# Side-chain swaps in a nanobody against a YecA family protein

The target is a YecA family protein from Comamonas.

Target sequence: MSTTLEQLFSQFTNAAQAARDQQDKWLIIDPVYEHLETLQDAALEQVLPHILTLIETYPELDYGGPGPFGSLIEEHPMAAYTPALLASLERQPSVQVMGWLDRTMRVDEDFQRGDPNPVGAAEFAAVLRKIVDSPLASDECKEFAQISLKELK

Starting nanobody, numbered sequentially along the chain: DVQLVESGGGLVQPGGSLRLSCAASGFTFSDYAMSWFRQAPGKEREFIGAITKRTLRTYYADSEKGRFTISRDNSKNTLYLQMNSLRPEDTAVYYCAAAKFPAGDRLHYYKYWGQGTLVTVSS

In silico complex, binder last:
């Protein structure tokens, strides 16, 4: 299992590098879709660190929306992934991870009661404020963070 | 045999509403993400949005700004599209499609497609 994930994410890392160098997001998005059932078969706690490491290495890439990684993650309860998303933003800001976490703040009350989110709006806002001033954040990341802060209220 | 059958299309005046249904059979509906597409005359097929298989998370194309709502009822094997505040530009054939995961406008990942239902918005 771990050897298979390591091999697959080594392949994805090469694909992400190619996607950046050729400015073609499909070079990483398509291989992830092609292997998504394999990723789904593994436990999320084993897969999610690999996903976040990849994104933290290539934080400027567009991994899609809904995207293959996002669709895999969002079939799990928010408690299973939102703390890891917040930690990822502390290590390396990315629009992709900010966007995933922002989506968890916009669900209605009925959804929230059935799927509690351990990361609250205040905690997310604190990280967004750090991103606005972060030397690790691109201009696009900073712009996203400013918009997200305004809409959180 | 797998079937996706859209229904609920028809003629509607601008500003009106329609609810489309997509009835699924021949596969385990709750194992698939479901999507809506449309194709206006002379245009490419356009992604409208998707809904996940069990957590019911929704994704909408950037061009959609809250006029359309996607829902599903796994107990009835049915996908829905609620369309409000319809405009003449919404005139199109509407298709439902199934994929193991939401794939946006990347059409080759969709395993099953309906035959479509026509929506005409005209005064």
């Amino acid at each position: 299992m771990s050897t298979t994930l390591e091999q697959l994410f080594s392949q994805f890392t090469n694909a992400a590098q190619a996607a950046r160098d050729q400015q073609d997001k499909w070079l990483i998005i398509d291989p992830v879709y092609e292997h998504l059932e394999t990723l789904q078969d593994a436990a999320l706690e084993q897969v999610l660190p690999h996903i976040l490491t990849l994104i933290e290495t290539y934080p400027e890439l567009d991994y899609g929306g809904p995207g293959p990684f996002g669709s895999l993650i969002e079939e799990h309860p928010m408690a299973a992934y939102t703390p890891a998303l917040l930690a990822s933003l502390e290590r390396q800001p990315s629009v992709q991870v900010m966007g995933w976490l922002d989506r968890t703040m916009r669900v209605d009350e009925d959804f929230q009661r059935g799927d509690p989110n351990p990361v609250g709006a205040a905690e997310f806002a604190a990280v967004l404020r750090k991103i606005v001033d972060s030397p690790l954040a691109s201009d696009e990341c900073k712009e996203f963070a400013q918009i997200s802060l305004k809409e959180l209220k | 045999d797998v079937q996706l059958v859209e229904s609920g299309g028809g003629l509607v005046q601008p500003g009106g509403s329609l609810r489309l249904s997509c009835a699924a059979s021949g596969f385990t509906f709750s194992d698939y993400a479901m999507s809506w597409f449309r194709q206006a005359p002379g245009k490419e097929r356009e992604f409208i949005g998707a809904i996940t298989k069990r957590t019911l998370r929704t994704y909408y194309a950037d061009s959609e700004k809250g006029r359309f709502t996607i829902s599903r009822d796994n107990s009835k094997n049915t996908l829905y599209l609620q369309m409000n505040s319809l405009r003449p530009e919404d005139t199109a054939v509407y298709y439902c499609a199934a994929a193991k995961f939401p794939a946006g406008d990347r059409l080759h990942y969709y395993k099953y497609w309906g035959q479509g239902t026509l929506v005409t918005v005209s005064s």

All structures and effects on binding here are computed estimates, plausible but not measured.

## Step 1: Tyrosine in place of Phe101, proline in place of Arg106

These swaps probably leave the binder holding the target far less tightly than the starting design, which remains the template. In the binder's CDR3, Phe101 rests against target Leu36, Glu37 and Gln40, while Arg106 lies on target Trp26 and forms a salt bridge with Asp30. Proline removes that charge and restricts the backbone, and tyrosine adds a hydroxyl. The variant cannot be placed reliably, so either could be responsible.

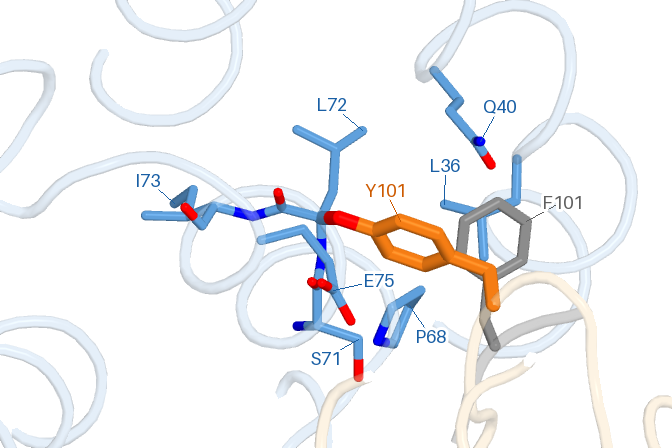
Tyrosine in place of Phe101 near target Leu36, Gln40 and Leu72, with the old side chain gray, the new one orange and target residues blue. Each close-up shows one of several predicted models, with close polar atoms joined by dashes; the text counts only contacts that most of the models share.

## Step 2: Lysine in place of Thr52, glutamate in place of Arg57

The predicted interaction loses much of its strength against the template. In CDR2, Thr52 touches target Glu75, and Arg57 pairs with target Glu74, hydrogen-bonds to Tyr81 and leans on Phe111. No dependable arrangement emerges for the variant, but glutamate would plausibly repel Glu74, and lysine may be too long for the threonine site.

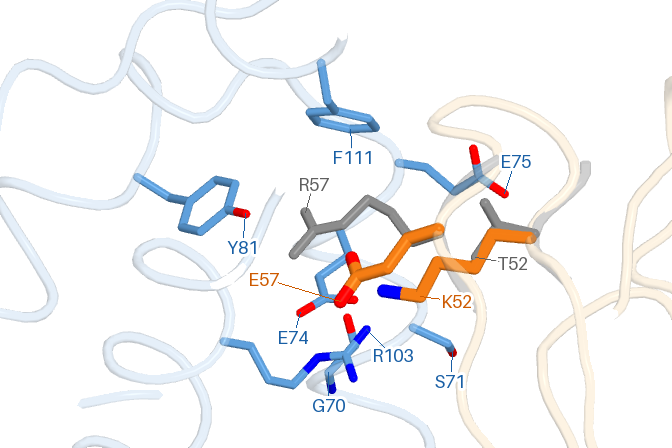
Lysine in place of Thr52 and glutamate in place of Arg57, overlaid on the template's pose near target Glu74, Glu75 and Tyr81.

## Step 3: Lysine in place of Arg57, serine in place of Asp105

Following these swaps, the binder is expected to bind far less tightly than the template. Binder Asp105, in CDR3, has no persistent target contact at this stage, which casts suspicion on position 57. Lysine keeps the charge but lacks the flat, branched group with which arginine can engage both target Glu74 and Tyr81. This is an inference, since the variant's placement is uncertain.

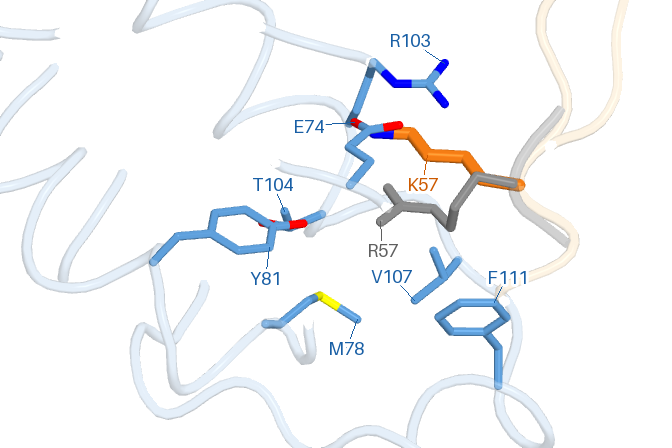
Lysine in place of Arg57, overlaid on the template's pose near target Glu74, Tyr81 and Phe111.

## Step 4: Serine in place of Asp105, isoleucine in place of Arg106

This mutant should bind the target far less avidly than the template. Isoleucine cannot reproduce the salt bridge from binder Arg106 to target Asp30 and may not reach Trp26. Without a trustworthy model of the complex, an effect of serine on the loop also remains possible.

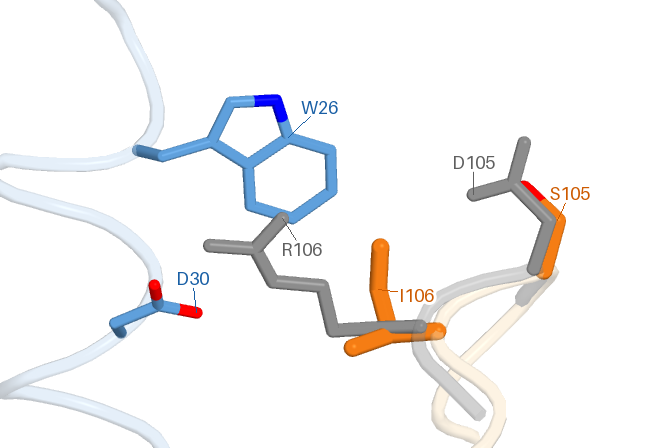
Serine in place of Asp105 and isoleucine in place of Arg106, overlaid on the template's pose beside target Trp26 and Asp30.

## Step 5: Isoleucine in place of Gly104, lysine in place of His108

These CDR3 swaps probably leave the binder gripping the target more tightly, and both enter the template. Binder His108 has no lasting contact, whereas Lys108 forms a salt bridge with target Asp30. Binder Gly104 only grazes target Pro66, and Ile104 brushes Tyr33, Gly65 and Pro66. Elsewhere, binder Asp105 gains contact with target Trp26, and binder Lys53 loses its hydrogen bond to target Gln40. The new charge pair and a stiffer loop may both help.

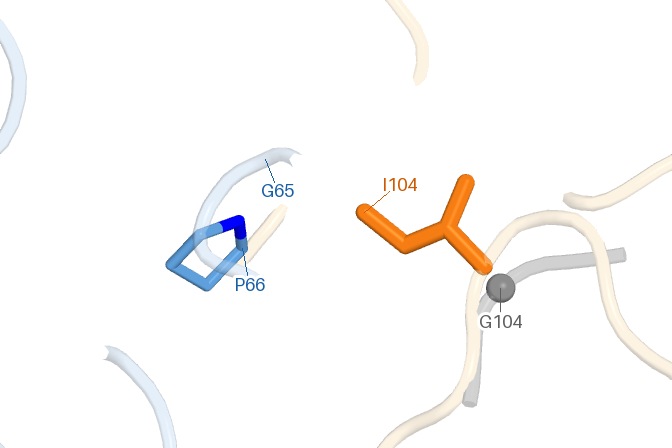
Isoleucine in place of Gly104, beside target Gly65 and Pro66.

## Step 6: Isoleucine in place of Thr55, lysine in place of Arg106

The modelled interaction loses strength against the new template. In CDR2, Thr55 hydrogen-bonds to the backbone of target Glu74. Isoleucine lacks the necessary hydroxyl and simply rests on target Glu75, His76 and Phe111. Binder Lys106 keeps the contacts with target Trp26 and Asp30, but the salt bridges from binder Lys100 to target Glu37 and binder Lys108 to target Asp30 disappear. The lost polar bonds may outweigh the new packing.

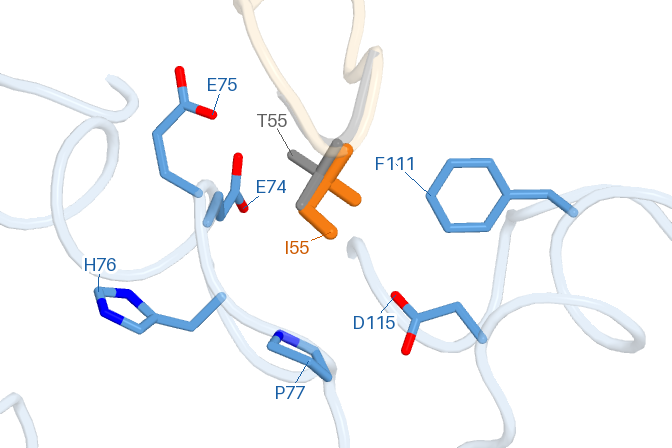
Isoleucine in place of Thr55, near target Glu74, Glu75, His76 and Phe111.

## Step 7: Methionine in place of Thr55, arginine in place of Phe101

With these swaps, the binder is predicted to bind less tightly than the template. Methionine also gives up the bond to the backbone of target Glu74. Binder Arg101 bonds to the backbone of target Tyr33 and still touches Leu36, but lacks the ring's contacts with Glu37 and Gln40. Binder Lys100 loses its salt bridge too, and a new contact between binder Tyr109 and target Glu34 apparently does not compensate.

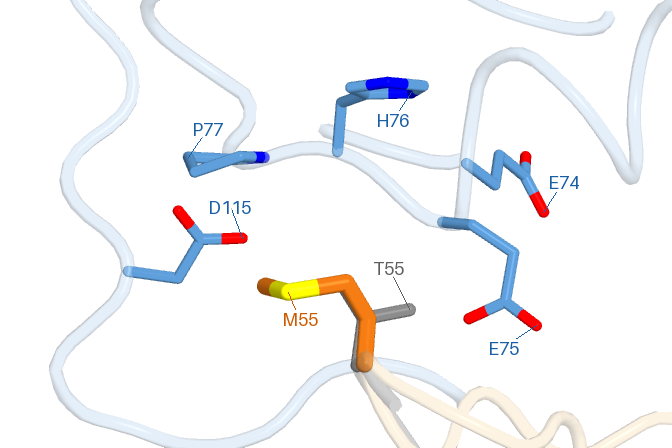
Methionine in place of Thr55, near target Glu74, Glu75 and His76.

## Step 8: Arginine in place of Tyr59, asparagine in place of Pro102

This mutant should bind more avidly than the template, and both swaps are carried forward. In CDR2, Arg59 turns tyrosine's hydrogen bond with target Glu74 into a salt bridge and still lies against Pro66 and Arg103, despite the latter's positive charge. In CDR3, the backbone hydrogen bond at position 102 moves from target Tyr33 to Ser71.

Binder Phe101 now also reaches target Leu72 and Glu75, and binder Lys53 regains target Gln40, although binder Thr55 and Asp105 shed some contacts. The benefit could come from charge pairing, a better-seated CDR3, or both.

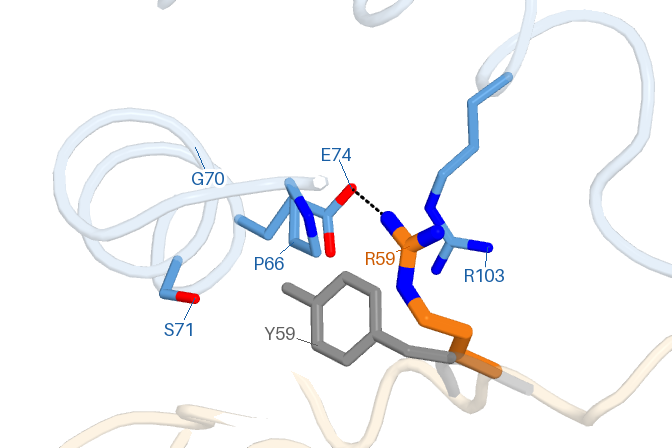
Arginine in place of Tyr59, near target Pro66, Glu74 and Arg103.

## Step 9: Isoleucine in place of Arg57, tyrosine in place of Arg59

This pair probably leaves the binder far less tightly attached. In the updated template, Arg57 bonds to target Tyr81 and the backbone of Glu74 and His76, and pairs with Asp115. Isoleucine merely touches Glu74, while binder Tyr59 offers that residue a hydrogen bond instead of a salt bridge. The binder shifts, gaining CDR3 contacts as its Thr52 and Lys53 lose some of theirs, which suggests that the arginines help anchor CDR2.

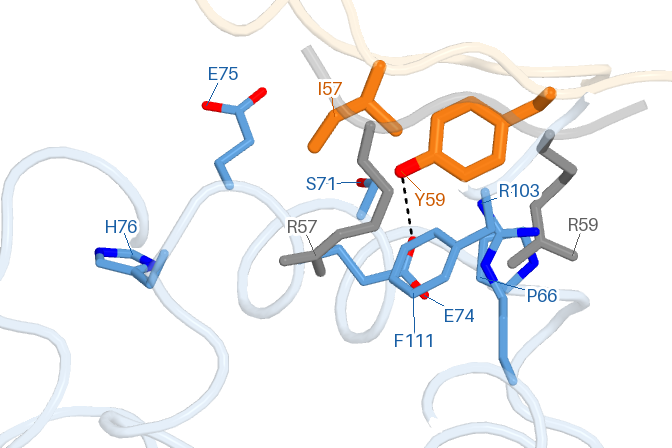
Isoleucine in place of Arg57 and tyrosine in place of Arg59, near target Pro66, Glu74 and Arg103.

## Step 10: Valine in place of Thr52, lysine in place of Arg57

The computed interaction is far weaker than the template's. Binder Thr52 sits against target Glu74 and Glu75, where valine would offer a similar shape without a hydroxyl. Lysine at binder position 57 again accompanies an unresolved complex, consistent with charge alone being insufficient, though neither swap is tested separately.

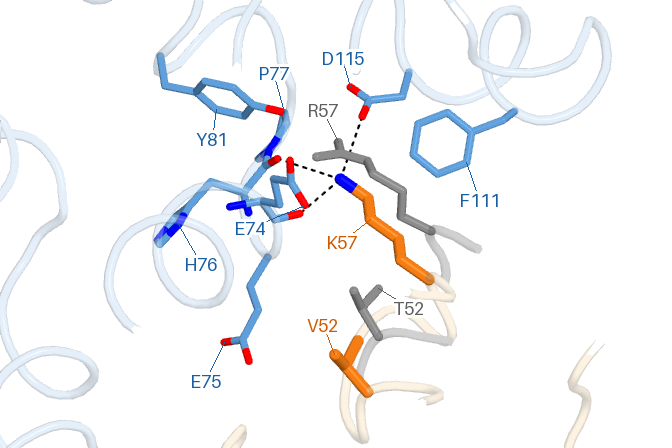
Valine in place of Thr52 and lysine in place of Arg57, near target Glu74, Glu75, Tyr81 and Asp115.

## Step 11: Asparagine in place of Arg54, isoleucine in place of Phe101

Following these swaps, the binder is expected to hold the target far less tightly. Its Phe101 spans target Leu36, Glu37, Gln40, Ser71, Leu72 and Glu75, a surface that isoleucine may fit poorly. Arg54, in CDR2, bonds to target Glu75 through its own backbone, so the contacts reveal no role for that side chain. The variant has no reliable docking to settle the cause.

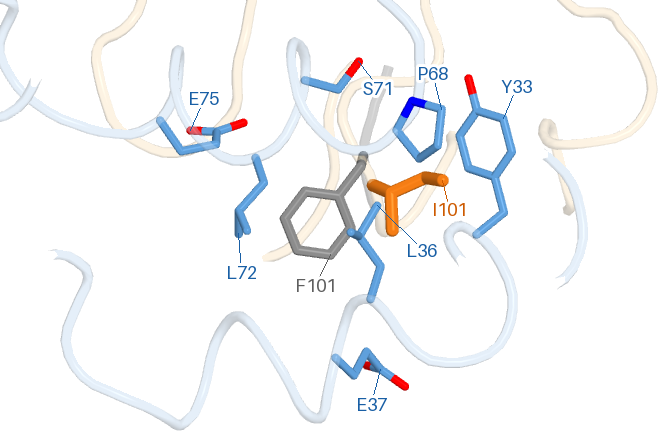
Isoleucine in place of Phe101, overlaid on the template's pose near target Leu36, Glu37 and Leu72.

## Step 12: Lysine in place of Thr55, histidine in place of Lys100

This mutant should bind far less avidly than the template. Lysine removes the threonine hydroxyl that bonds to the backbone of target Glu74. In CDR3, the shorter and mostly neutral histidine is unlikely to preserve the salt bridge between Lys100 and target Glu37. Both explanations rest on the template, because the variant's geometry is uncertain.

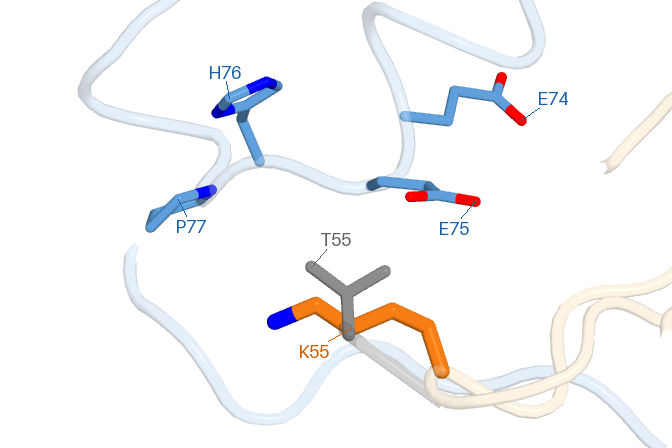
Lysine in place of Thr55, near target Glu74, Glu75 and His76.

## Step 13: Histidine in place of Asn102, leucine in place of Arg106

These swaps probably loosen binding greatly. Binder Arg106 lies against target Trp26 and Tyr33 while pairing with Asp30, and leucine could supply only the packing. Binder Asn102 bonds through its backbone to target Ser71, where a bulkier histidine might disturb the loop. The variant's own contacts cannot be assigned with confidence.

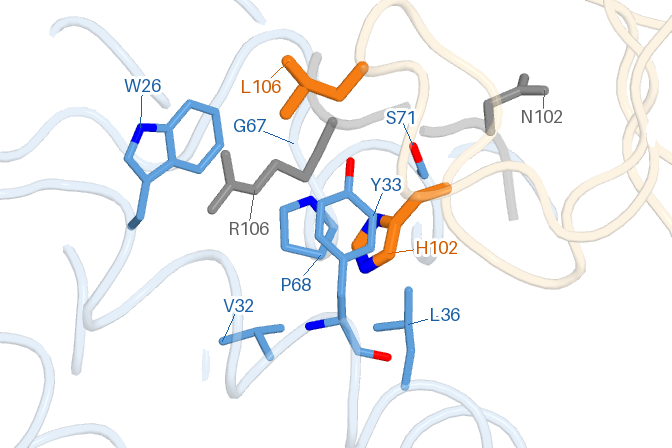
Histidine in place of Asn102 and leucine in place of Arg106, overlaid on the template's pose near target Trp26, Tyr33 and Ser71.

## Step 14: Tyrosine in place of Arg59, serine in place of Asp105

The predicted interaction falls far below the template's in strength. Binder Tyr59 trades the salt bridge with target Glu74 for a hydrogen bond. Binder Asp105 by now hydrogen-bonds to target Tyr33 and the backbone of Gly65, whereas serine makes no sustained contact. Binder Arg57 also loses target Asp115, and binder Phe101 loses target Gln40 and Ser71, so the disturbance appears to spread through both loops.

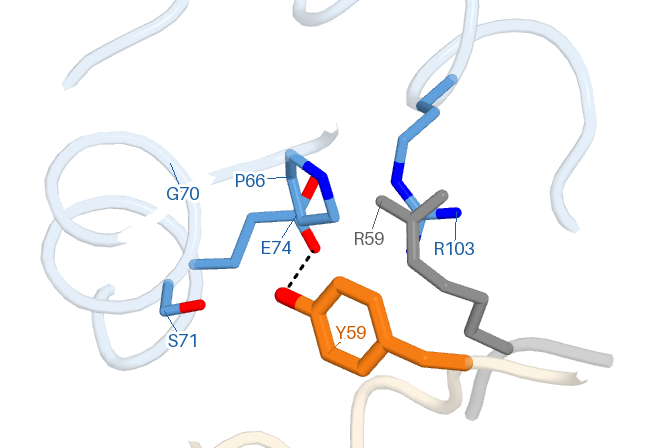
Tyrosine in place of Arg59, near target Pro66, Glu74 and Arg103.

## Step 15: Arginine in place of Lys53, arginine in place of Phe101

With these swaps, the binder is predicted to bind far less tightly than the template. Lys53, in CDR2, hydrogen-bonds to target Gln40 and rests on Glu75, both of which binder Phe101 also touches. Two arginines might crowd this shared site and put charge against target Leu36 and Leu72, but no credible bound arrangement is available to confirm this.

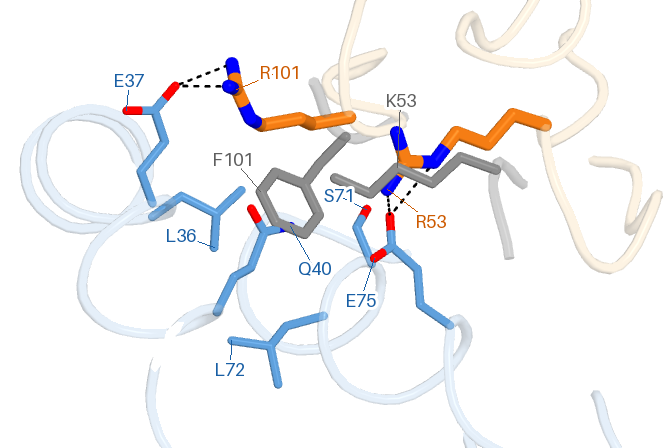
Arginine in place of both Lys53 and Phe101, near target Leu36, Gln40, Leu72 and Glu75.

## Step 16: Tryptophan in place of Arg57, tyrosine in place of Phe101

This mutant should bind far less avidly than the template. Tryptophan offers a flat surface but cannot replace the salt bridge from binder Arg57 to target Asp115. Tyrosine would bring a hydroxyl toward target Leu36 and Leu72. The complex is poorly defined, and the two effects cannot be separated.

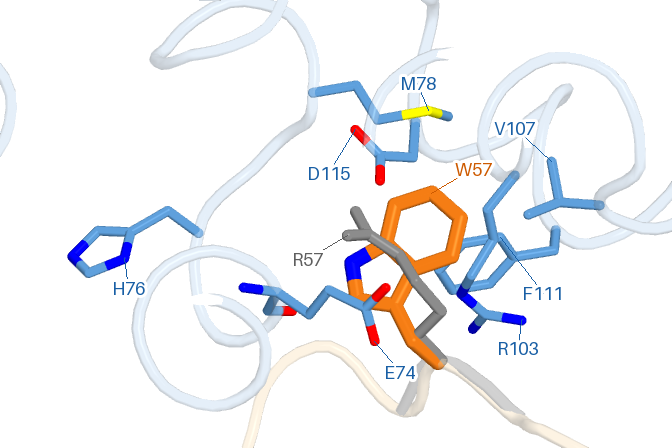
Tryptophan in place of Arg57, overlaid on the template's pose near target Glu74, Phe111 and Asp115.

## The resulting design and what the predictions favor

The best design comes from step 8 and is predicted to bind far more tightly than the start, with a confidently modelled interface. It carries arginine in place of Tyr59, asparagine in place of Pro102, isoleucine in place of Gly104 and lysine in place of His108.

Final sequence: DVQLVESGGGLVQPGGSLRLSCAASGFTFSDYAMSWFRQAPGKEREFIGAITKRTLRTRYADSEKGRFTISRDNSKNTLYLQMNSLRPEDTAVYYCAAAKFNAIDRLKYYKYWGQGTLVTVSS

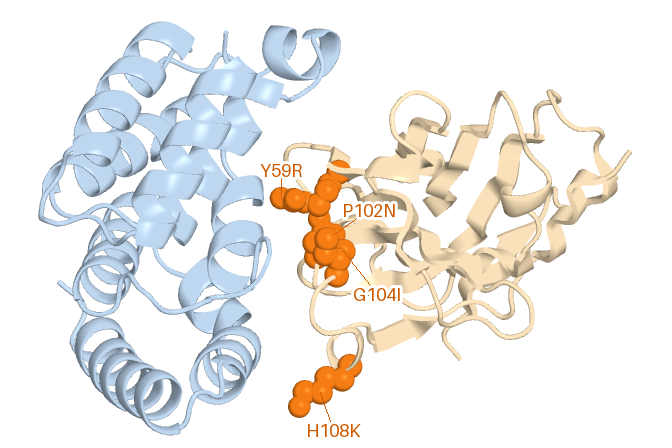
The final complex, with the target pale blue, the binder pale orange and side chains that differ from the start as orange spheres.

The predictions favor a binder that meets the target's acidic patches with positive side chains. In CDR2, this means Arg57 and Arg59 facing target Asp115 and Glu74, with the small hydroxyl-bearing Thr55 against the target backbone. In CDR3, it means Lys100 at target Glu37, and Arg106 and Lys108 at target Asp30. The favored CDR3 also sets the nonpolar ring of Phe101 against target Leu36 and Leu72 and Ile104 against target Pro66, while its Asn102, Asp105 and Tyr109 supply hydrogen bonds.

Because all swaps come in pairs, preferences at single positions remain inferences. The predictions argue against replacing binder Arg57, even with lysine, removing the charge at position 106, or giving up the hydroxyl at position 55. They also disfavor tyrosine, isoleucine or arginine at position 101 and serine at position 105.